Mutating a nanobody against a bacterial EthD domain-containing protein

The target is a bacterial EthD domain-containing protein, with this sequence: MPRFRSFVIACALLATLPATSLAQAPAASTAAAPFVVEYYYKTRWGAFDEFKALFRKNHYPVLMKEQALGRILKVTVDYPVYHGTEDGRWDMRVTITFKDAATAFAPFDNSAILKELYPDKALFDKEEQRRFELLQAHWDLPVKAENLATWK

The starting nanobody, numbered sequentially along the chain, is: QVQLVESGGGLVQAGGSLRLSCTASGYIFSLYNQAWYRQAPGKERELVAAITKGGAIYYADSVKGRFTISRDNTKNTVSLQMDSLKPEDTAVYYCNAYTDPYDSLRFEIFWGQGTQVTVSS

Backbone model:
């Protein structure tokens, strides 16, 4: 593929162009905004270390493939510093920033990625079944950020 | 084994309303995300609305404010209320169930047979 293209600089001004419009910053693009989802994991007591190890092994590489494809813009992981009540407990929160809401809500067939990353399908299936068995609960929460500068 | 059966399609005049319903069987309904797709003649199938197992909702821009998706996990149904219908909404509407690869063991996707919606001017 060519690395450089010829370019033509064309400066064209109409003699009757309007003198001024006050330059305001352009409004933010109407293109779809990134879409953020928080995934909460509540493990059985004593199961967190095994859950985290299986997540790192069998799920995190899949997320990185999706990031390389441009479906995911960012993945972060948070842990609570202190426990809440048992009702409010979660042990790990994964926050995924998707390219847009359409990407986040559309079905995504990851089977080709899984076949590439995990050629021993029987082991992968067993370990993923185990990873879910270690959970007491999990839930997802889409969130909207607000730019507080608009609050003046 | 898995079945998604749509109902509620038909012919309606522009500005009218229809309510689509989809009854599911053969899987644990509450563990799946549900969606409505549509395909107009000569066009690709497009996502219209989705509701996740956790209750988060998405609408395509072309239907926001006019369509409402809902689910009833006790009756294994997902519904699409379509108000202020336009001729451009004419399509076959498909019920869909799918898993979220971020918190499910594997990707799964199931489709209904579709129901025709025709909006006349």
């Amino acid at each position: 593929m060519p690395r450089f293209r010829s370019f033509v600089i064309a400066c064209a001004l109409l003699a009757t162009l309007p003198a001024t419009s006050l330059a305001q910053a352009p409004a933010a693009s109407t293109a779809a905004a990134p879409f953020v989802v928080e995934y909460y994991y509540k493990t059985r007591w004593g199961a967190f270390d095994e859950f985290k190890a299986l997540f790192r092994k069998n799920h995190y590489p899949v997320l990185m493939k999706e990031q390389a494809l441009g479906r995911i813009l960012k993945v972060t992981v948070d842990y609570p510093v202190y426990h809440g009540t048992e009702d409010g407990r979660w042990d790990m929160r994964v926050t995924i920033t998707f390219k847009d809401a359409a990407t986040a809500f559309a079905p995504f067939d990851n089977s080709a990625i899984l076949k590439e990353l995990y050629p021993d399908k029987a082991l992968f299936d067993k370990e993923e079944q185990r990873r879910f068995e270690l959970l007491q609960a999990h839930w997802d929460l889409p969130v909207k950020a607000e730019n507080l500068a608009t609050w003046k | 084994q898995v079945q998604l059966v749509e109902s509620g399609g038909g012919l309606v005049q522009a500005g009218g309303s229809l309510r689509l319903s989809c009854t599911a069987s053969g899987y644990i309904f509450s563990l799946y995300n549900q969606a409505w797709y549509r395909q107009a003649p000569g066009k690709e199938r497009e996502l219209v609305a989705a509701i996740t197992k956790g209750g988060a909702i998405y609408y395509a821009d072309s239907v926001k404010g006019r369509f409402t998706i809902s689910r009833d996990n006790t009756k294994n149904t997902v519904s699409l209320q379509m108000d202020s219908l336009k001729p451009e909404d004419t399509a076959v509407y498909y019920c869909n169930a799918y898993t979220d690869p971020y918190d499910s063991l594997r990707f799964e996707i199931f489709w209904g047979q579709g129901t025709q919606v025709t909006v006349s001017s």

All structures and binding effects here are computed rather than measured, so they could be mistaken.

Round 1 is Y58W+L105F, which probably leaves the binder holding the target more tightly, going by the prediction. In CDR2, W58 lies against the target's A101, A102 and F105, just as the tyrosine did. In CDR3, the binder's new F105 takes over the leucine's contacts with target E128 and F132. Framework residue L47 also picks up target A106. Larger rings may cover these two patches more fully, but this round cannot say which mutation matters. The double mutant becomes the parent.

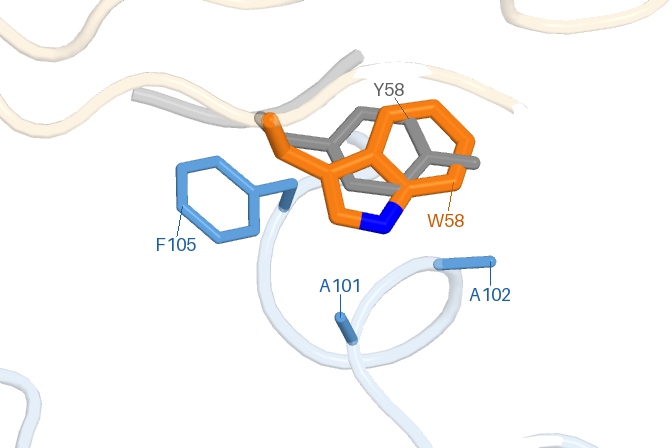
Y58W beside target A101, A102 and F105, with the old side chain in gray, the new one in orange and the target's residues in blue. Throughout, dashed lines are the polar contacts of just the one model drawn; a bond that most other predictions lack is treated as absent in the text.

Round 2 tries A50M in CDR2, and predicted binding is severely impaired. The alanine sits against the ring of target F105, whereas with methionine the model finds no reliable placement for the binder. That leaves no new contacts to interpret, but a reasonable guess is that the space beside the ring fits a methyl group and little more. A50 stays.

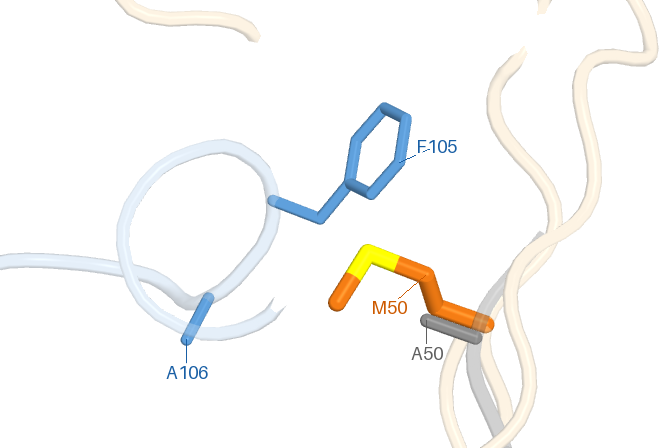
A50M with target F105 and A106.

Round 3 puts Y102H into CDR3. It seems from the prediction that this variant binds more strongly than the parent. The tyrosine lay among target Y39, L63, E66, I96 and F98, hydrogen bonding to E66 and R71. The smaller histidine keeps Y39, F98 and the hydrogen bond to E66, and gives up the others. Nearby, the binder's P101 now meets target N110, its D103 meets target Y39, and its D100 is no longer close to the like charge of target D140. Perhaps a compact polar ring lets the whole loop settle more comfortably, which would outweigh the lost contacts. H102 is carried forward.

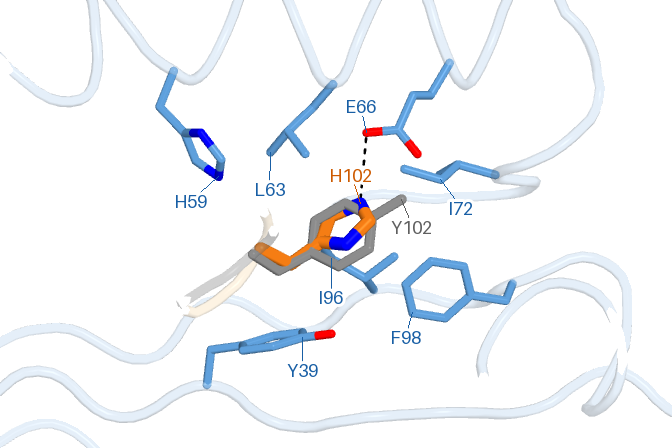
Y102H among target Y39, H59, L63, E66, I72, I96 and F98.

Round 4 moves next door with D103N, which is predicted to tighten the binder's hold. The aspartate touched target Y39 and H138, but its negative charge sat close to that of target D140. Asparagine keeps Y39, loses H138, and now rests against D140 and hydrogen bonds to it. The likely explanation is that an amide of nearly the same shape replaces a repulsive carboxylate with a hydrogen bond donor. N103 joins the parent.

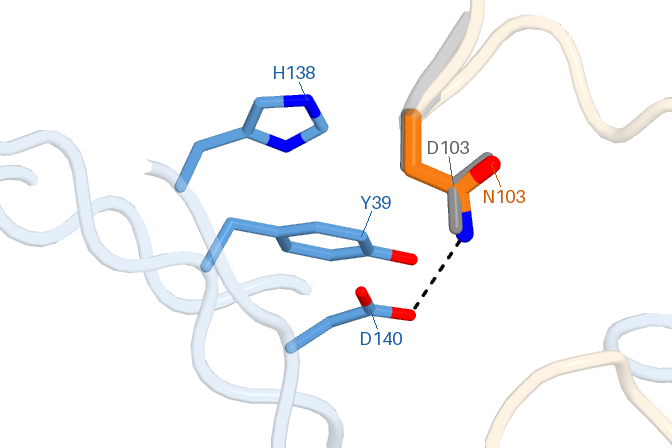
D103N with target Y39, H138 and D140.

Round 5 combines P101E+S104G in the same loop, and modelled binding is badly impaired. The proline rested on target N110. The glutamate forms a salt bridge with target R71, but also comes near the negative E66. Position 104 only grazes the target, at F132 as serine and at E128 and R131 as glycine. The binder shifts, bringing its R106 into a salt bridge with target D125 and close to the positive K121. Meanwhile H102 loses its hydrogen bond to target E66, and N103 loses its bond to target D140.

Removing a proline and adding a glycine could both loosen the loop, and the new charge may contribute, so neither mutation can be singled out. Two new salt bridges evidently do not make up for the disruption, and the parent stands.

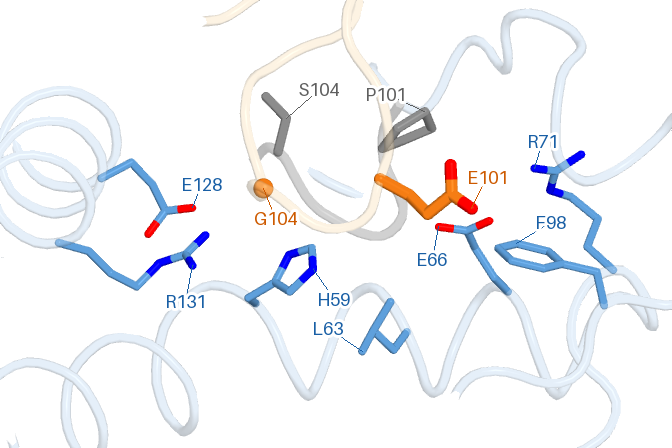
P101E+S104G, with the old binder laid onto the new pose, near target H59, L63, E66, R71, F98, E128 and R131.

Round 6 is I57V in CDR2, and the variant is expected to bind about as strongly as the parent. Both side chains merely brush target F105, so the extra carbon of isoleucine presumably contributes little. The parent keeps I57.

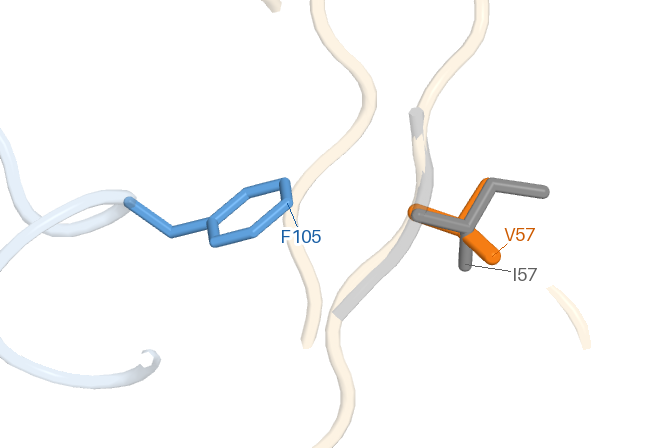
I57V near target F105.

Round 7 tries Q34M in CDR1, which probably leaves predicted binding just as tight. Neither glutamine nor methionine makes a lasting contact with the target, so trading a polar side chain for a greasy one has little to act on at the interface. The mutation is not kept.

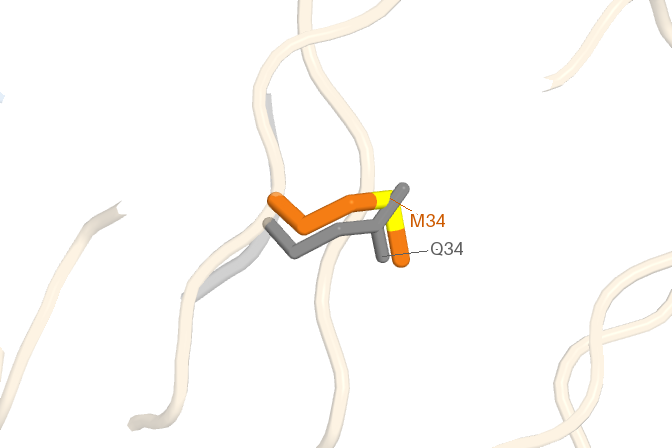
Q34M, with no target residue close enough to be drawn.

Round 8 trims the binder's F105 with F105A, and computed binding is preserved. The phenylalanine touched target E128 and F132, while alanine reaches only F132. Losing a whole ring at no clear cost suggests that bulk is not what this spot needs, even with an aromatic partner across from it. The parent keeps its phenylalanine.

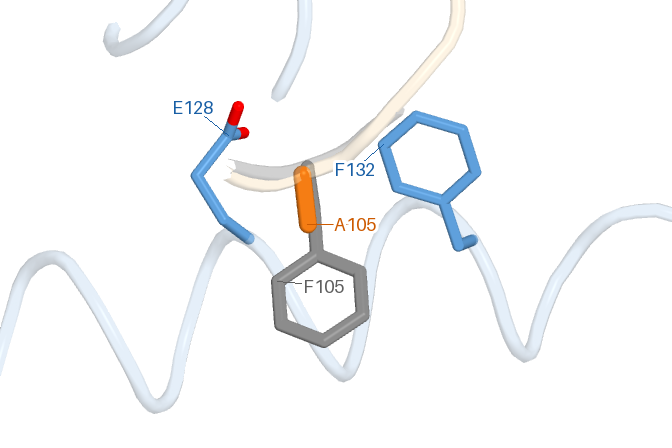
The binder's F105A opposite target E128 and F132.

Round 9 is I109E in CDR3. It seems that this variant binds about as strongly as the parent in the model. Isoleucine leans on target P107, and glutamate hardly reaches it. The contact may be at an exposed edge, where a charge can stay in water and a little lost packing goes unnoticed. I109 remains.

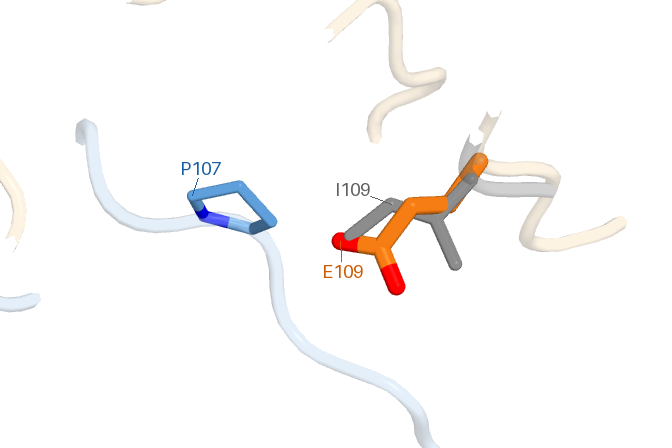
I109E beside target P107.

Round 10 tests H102M, which is predicted to leave the binder holding the target far less tightly. Histidine contacts target Y39, E66 and F98. Methionine keeps Y39 and reaches H59, L63 and I96, but leaves F98 and cannot replace the hydrogen bond to E66. The binder's P101 also comes off target N110, and its N103 switches its hydrogen bond from target D140 to H138, while A50 registers a contact with target F105. Although much of the lining around position 102 is hydrophobic, the site appears to want a ring that can also satisfy E66, as both tyrosine and histidine do. H102 stays.

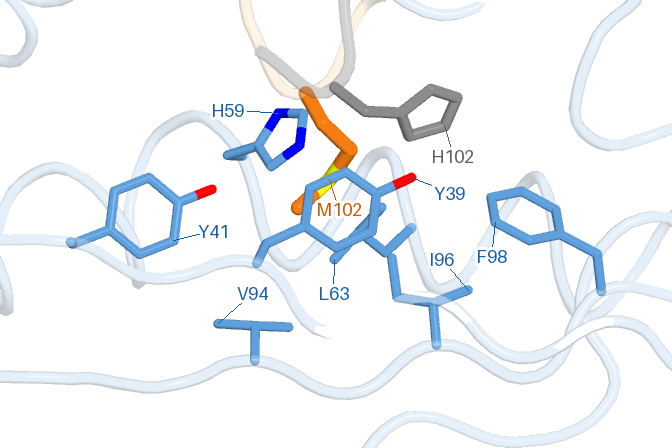
H102M among target Y39, Y41, H59, L63, V94, I96 and F98.

Round 11 makes N96S near the base of CDR3, and predicted binding is preserved. Asparagine only skims target P107, and the shorter serine has no consistent contact at all. There was apparently little to lose, and the parent is unchanged.

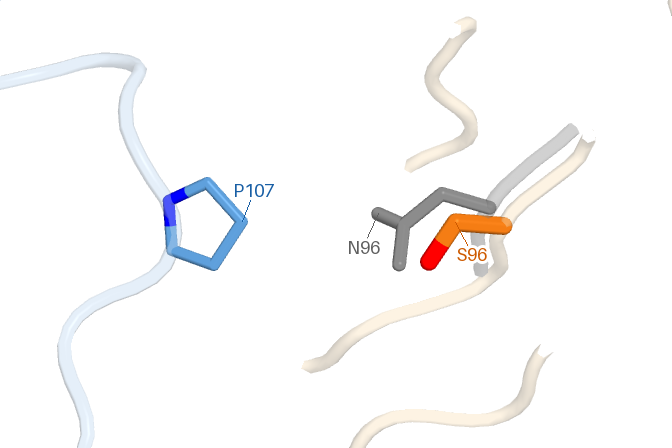
N96S near target P107.

Round 12 pairs I28T+R106S, and the variant seems to bind about as strongly as the parent in the calculation. Neither position 28 in CDR1 nor position 106 in CDR3 stays in touch with the target, before or after. This fits the idea that the R106 salt bridge in round 5 belonged to that shifted pose. Neither mutation is carried forward.

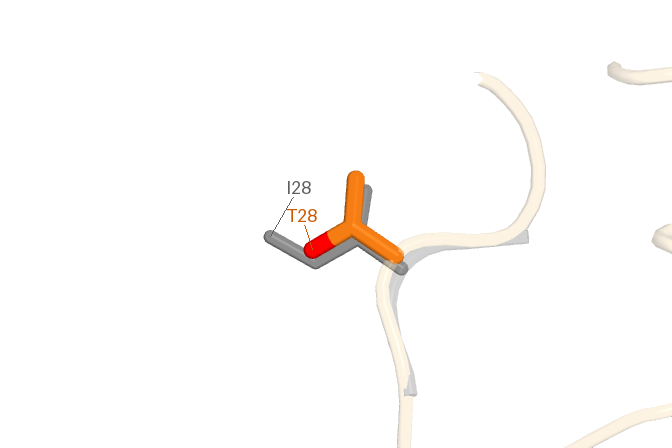
I28T, with no target residue close enough to be drawn.

Round 13 returns to the binder's position 105 with F105I, which probably leaves it binding just as tightly, according to the model. Isoleucine keeps target F132 and loses E128, as alanine did, and this time the pose shifts. An aromatic, a tiny and a branched side chain have now fared alike, so size seems to matter little here. The parent again keeps F105.

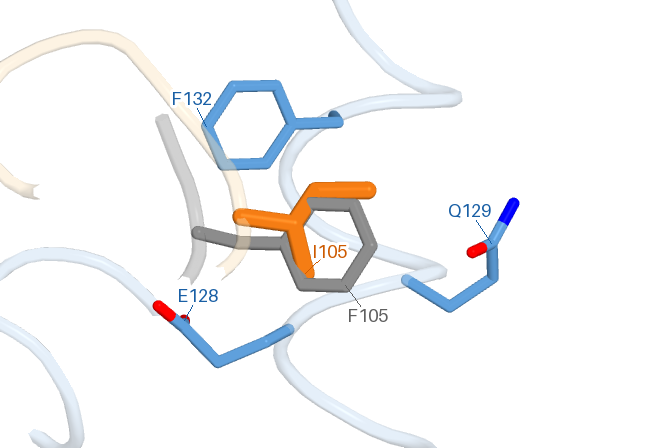
The binder's F105I, with the old binder laid onto the new pose, near target E128, Q129 and F132.

Round 14 is H102R, and predicted binding is heavily impaired. Arginine keeps the histidine's contacts with target Y39 and F98, adds H59, L63 and I96, and makes a salt bridge with E66. The binder's N103 also touches target H138. That sounds attractive, but the new positive charge lies close to target R71, and it may be costly to bury among hydrophobic residues. Tyrosine, methionine and arginine all extend to L63 and I96, and all fare worse than histidine, so reaching that far does not seem to pay. H102 is retained.

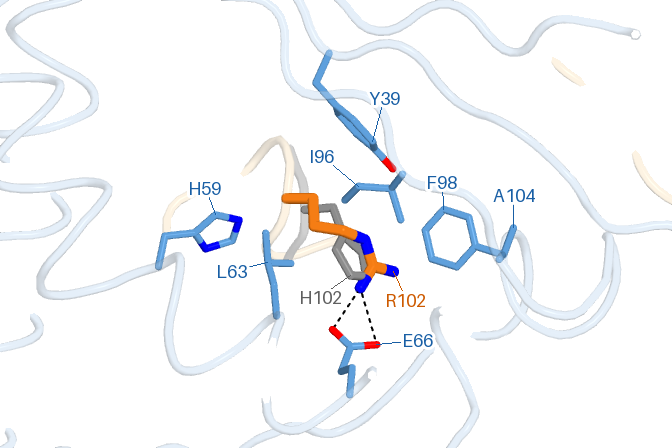
H102R among target Y39, H59, L63, E66, I96, F98 and A104.

Round 15 introduces F105P in the binder, and this variant is predicted to bind more strongly than the parent. Proline touches target E128 and F132, the same pair as phenylalanine, so the contacts do not explain the gain. Since alanine and isoleucine made no clear difference, one plausible reading is that proline restricts the backbone and helps hold CDR3 in its bound shape. P105 enters the parent.

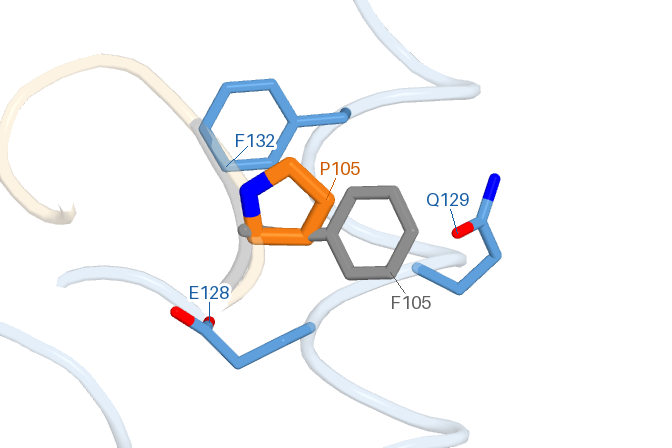
The binder's F105P opposite target E128, Q129 and F132.

Round 16 is W58Y, restoring the starting residue, and it probably leaves the binder less tightly bound, as modelled. Both rings lie on target A101, A102 and F105, so the partners alone do not account for the difference. The broader indole may simply cover them better. This reversal isolates one half of round 1 and supports tryptophan at 58, at least in the current background. W58 stays.

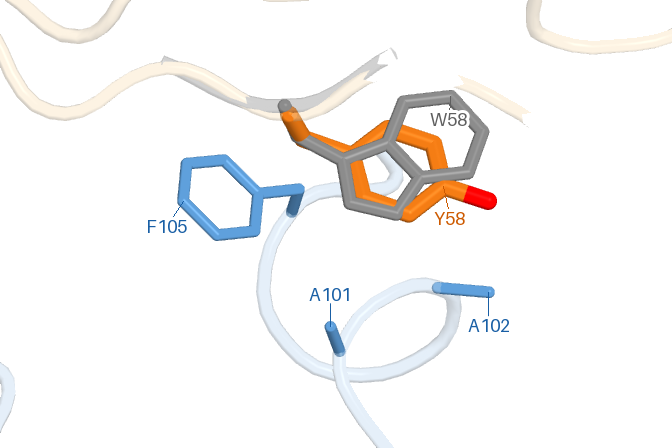
W58Y beside target A101, A102 and F105.

The best design overall is the one from round 15, carrying Y58W+Y102H+D103N+L105P. It is predicted to bind far better than the starting nanobody, and the model is confident about its interface. Its sequence is: QVQLVESGGGLVQAGGSLRLSCTASGYIFSLYNQAWYRQAPGKERELVAAITKGGAIWYADSVKGRFTISRDNTKNTVSLQMDSLKPEDTAVYYCNAYTDPHNSPRFEIFWGQGTQVTVSS

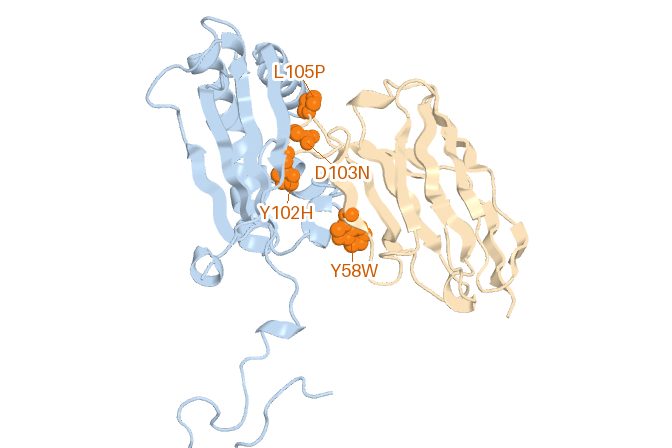
The whole final complex, with the target in pale blue, the binder in pale orange and the side chains that differ from the start as orange spheres.

For this target, the predictions favor a binder that covers the stretch from A101 to N110 closely. On the binder, that means a broad aromatic at 58, with tryptophan preferred to tyrosine, and a small residue at 50, where methionine is not tolerated. The binder's T52 and A56 also meet target F105, and its Y98 hydrogen bonds to that residue's backbone. Its Y37, Y98 and F107 gather around target P107, and L47 lies on target A106. Those supporting residues were never mutated, so their importance is inferred from contacts alone.

In CDR3, the predictions favor a compact polar ring at 102, with histidine sitting against target Y39 and F98 and hydrogen bonding to E66. They prefer a neutral hydrogen bond donor at 103, facing target D140, and proline at 105, facing target E128 and F132. Binder positions 28, 34, 57, 96, 106 and 109 accept the substitutions tried with little predicted effect. The things to avoid are a long, flexible side chain at 102, whether greasy or charged, an acid next to target D140, and replacing the binder's P101 and S104 together with glutamate and glycine. Extra contacts or a new salt bridge are not enough here if they come with a nearby like charge or cost the loop its existing hydrogen bonds.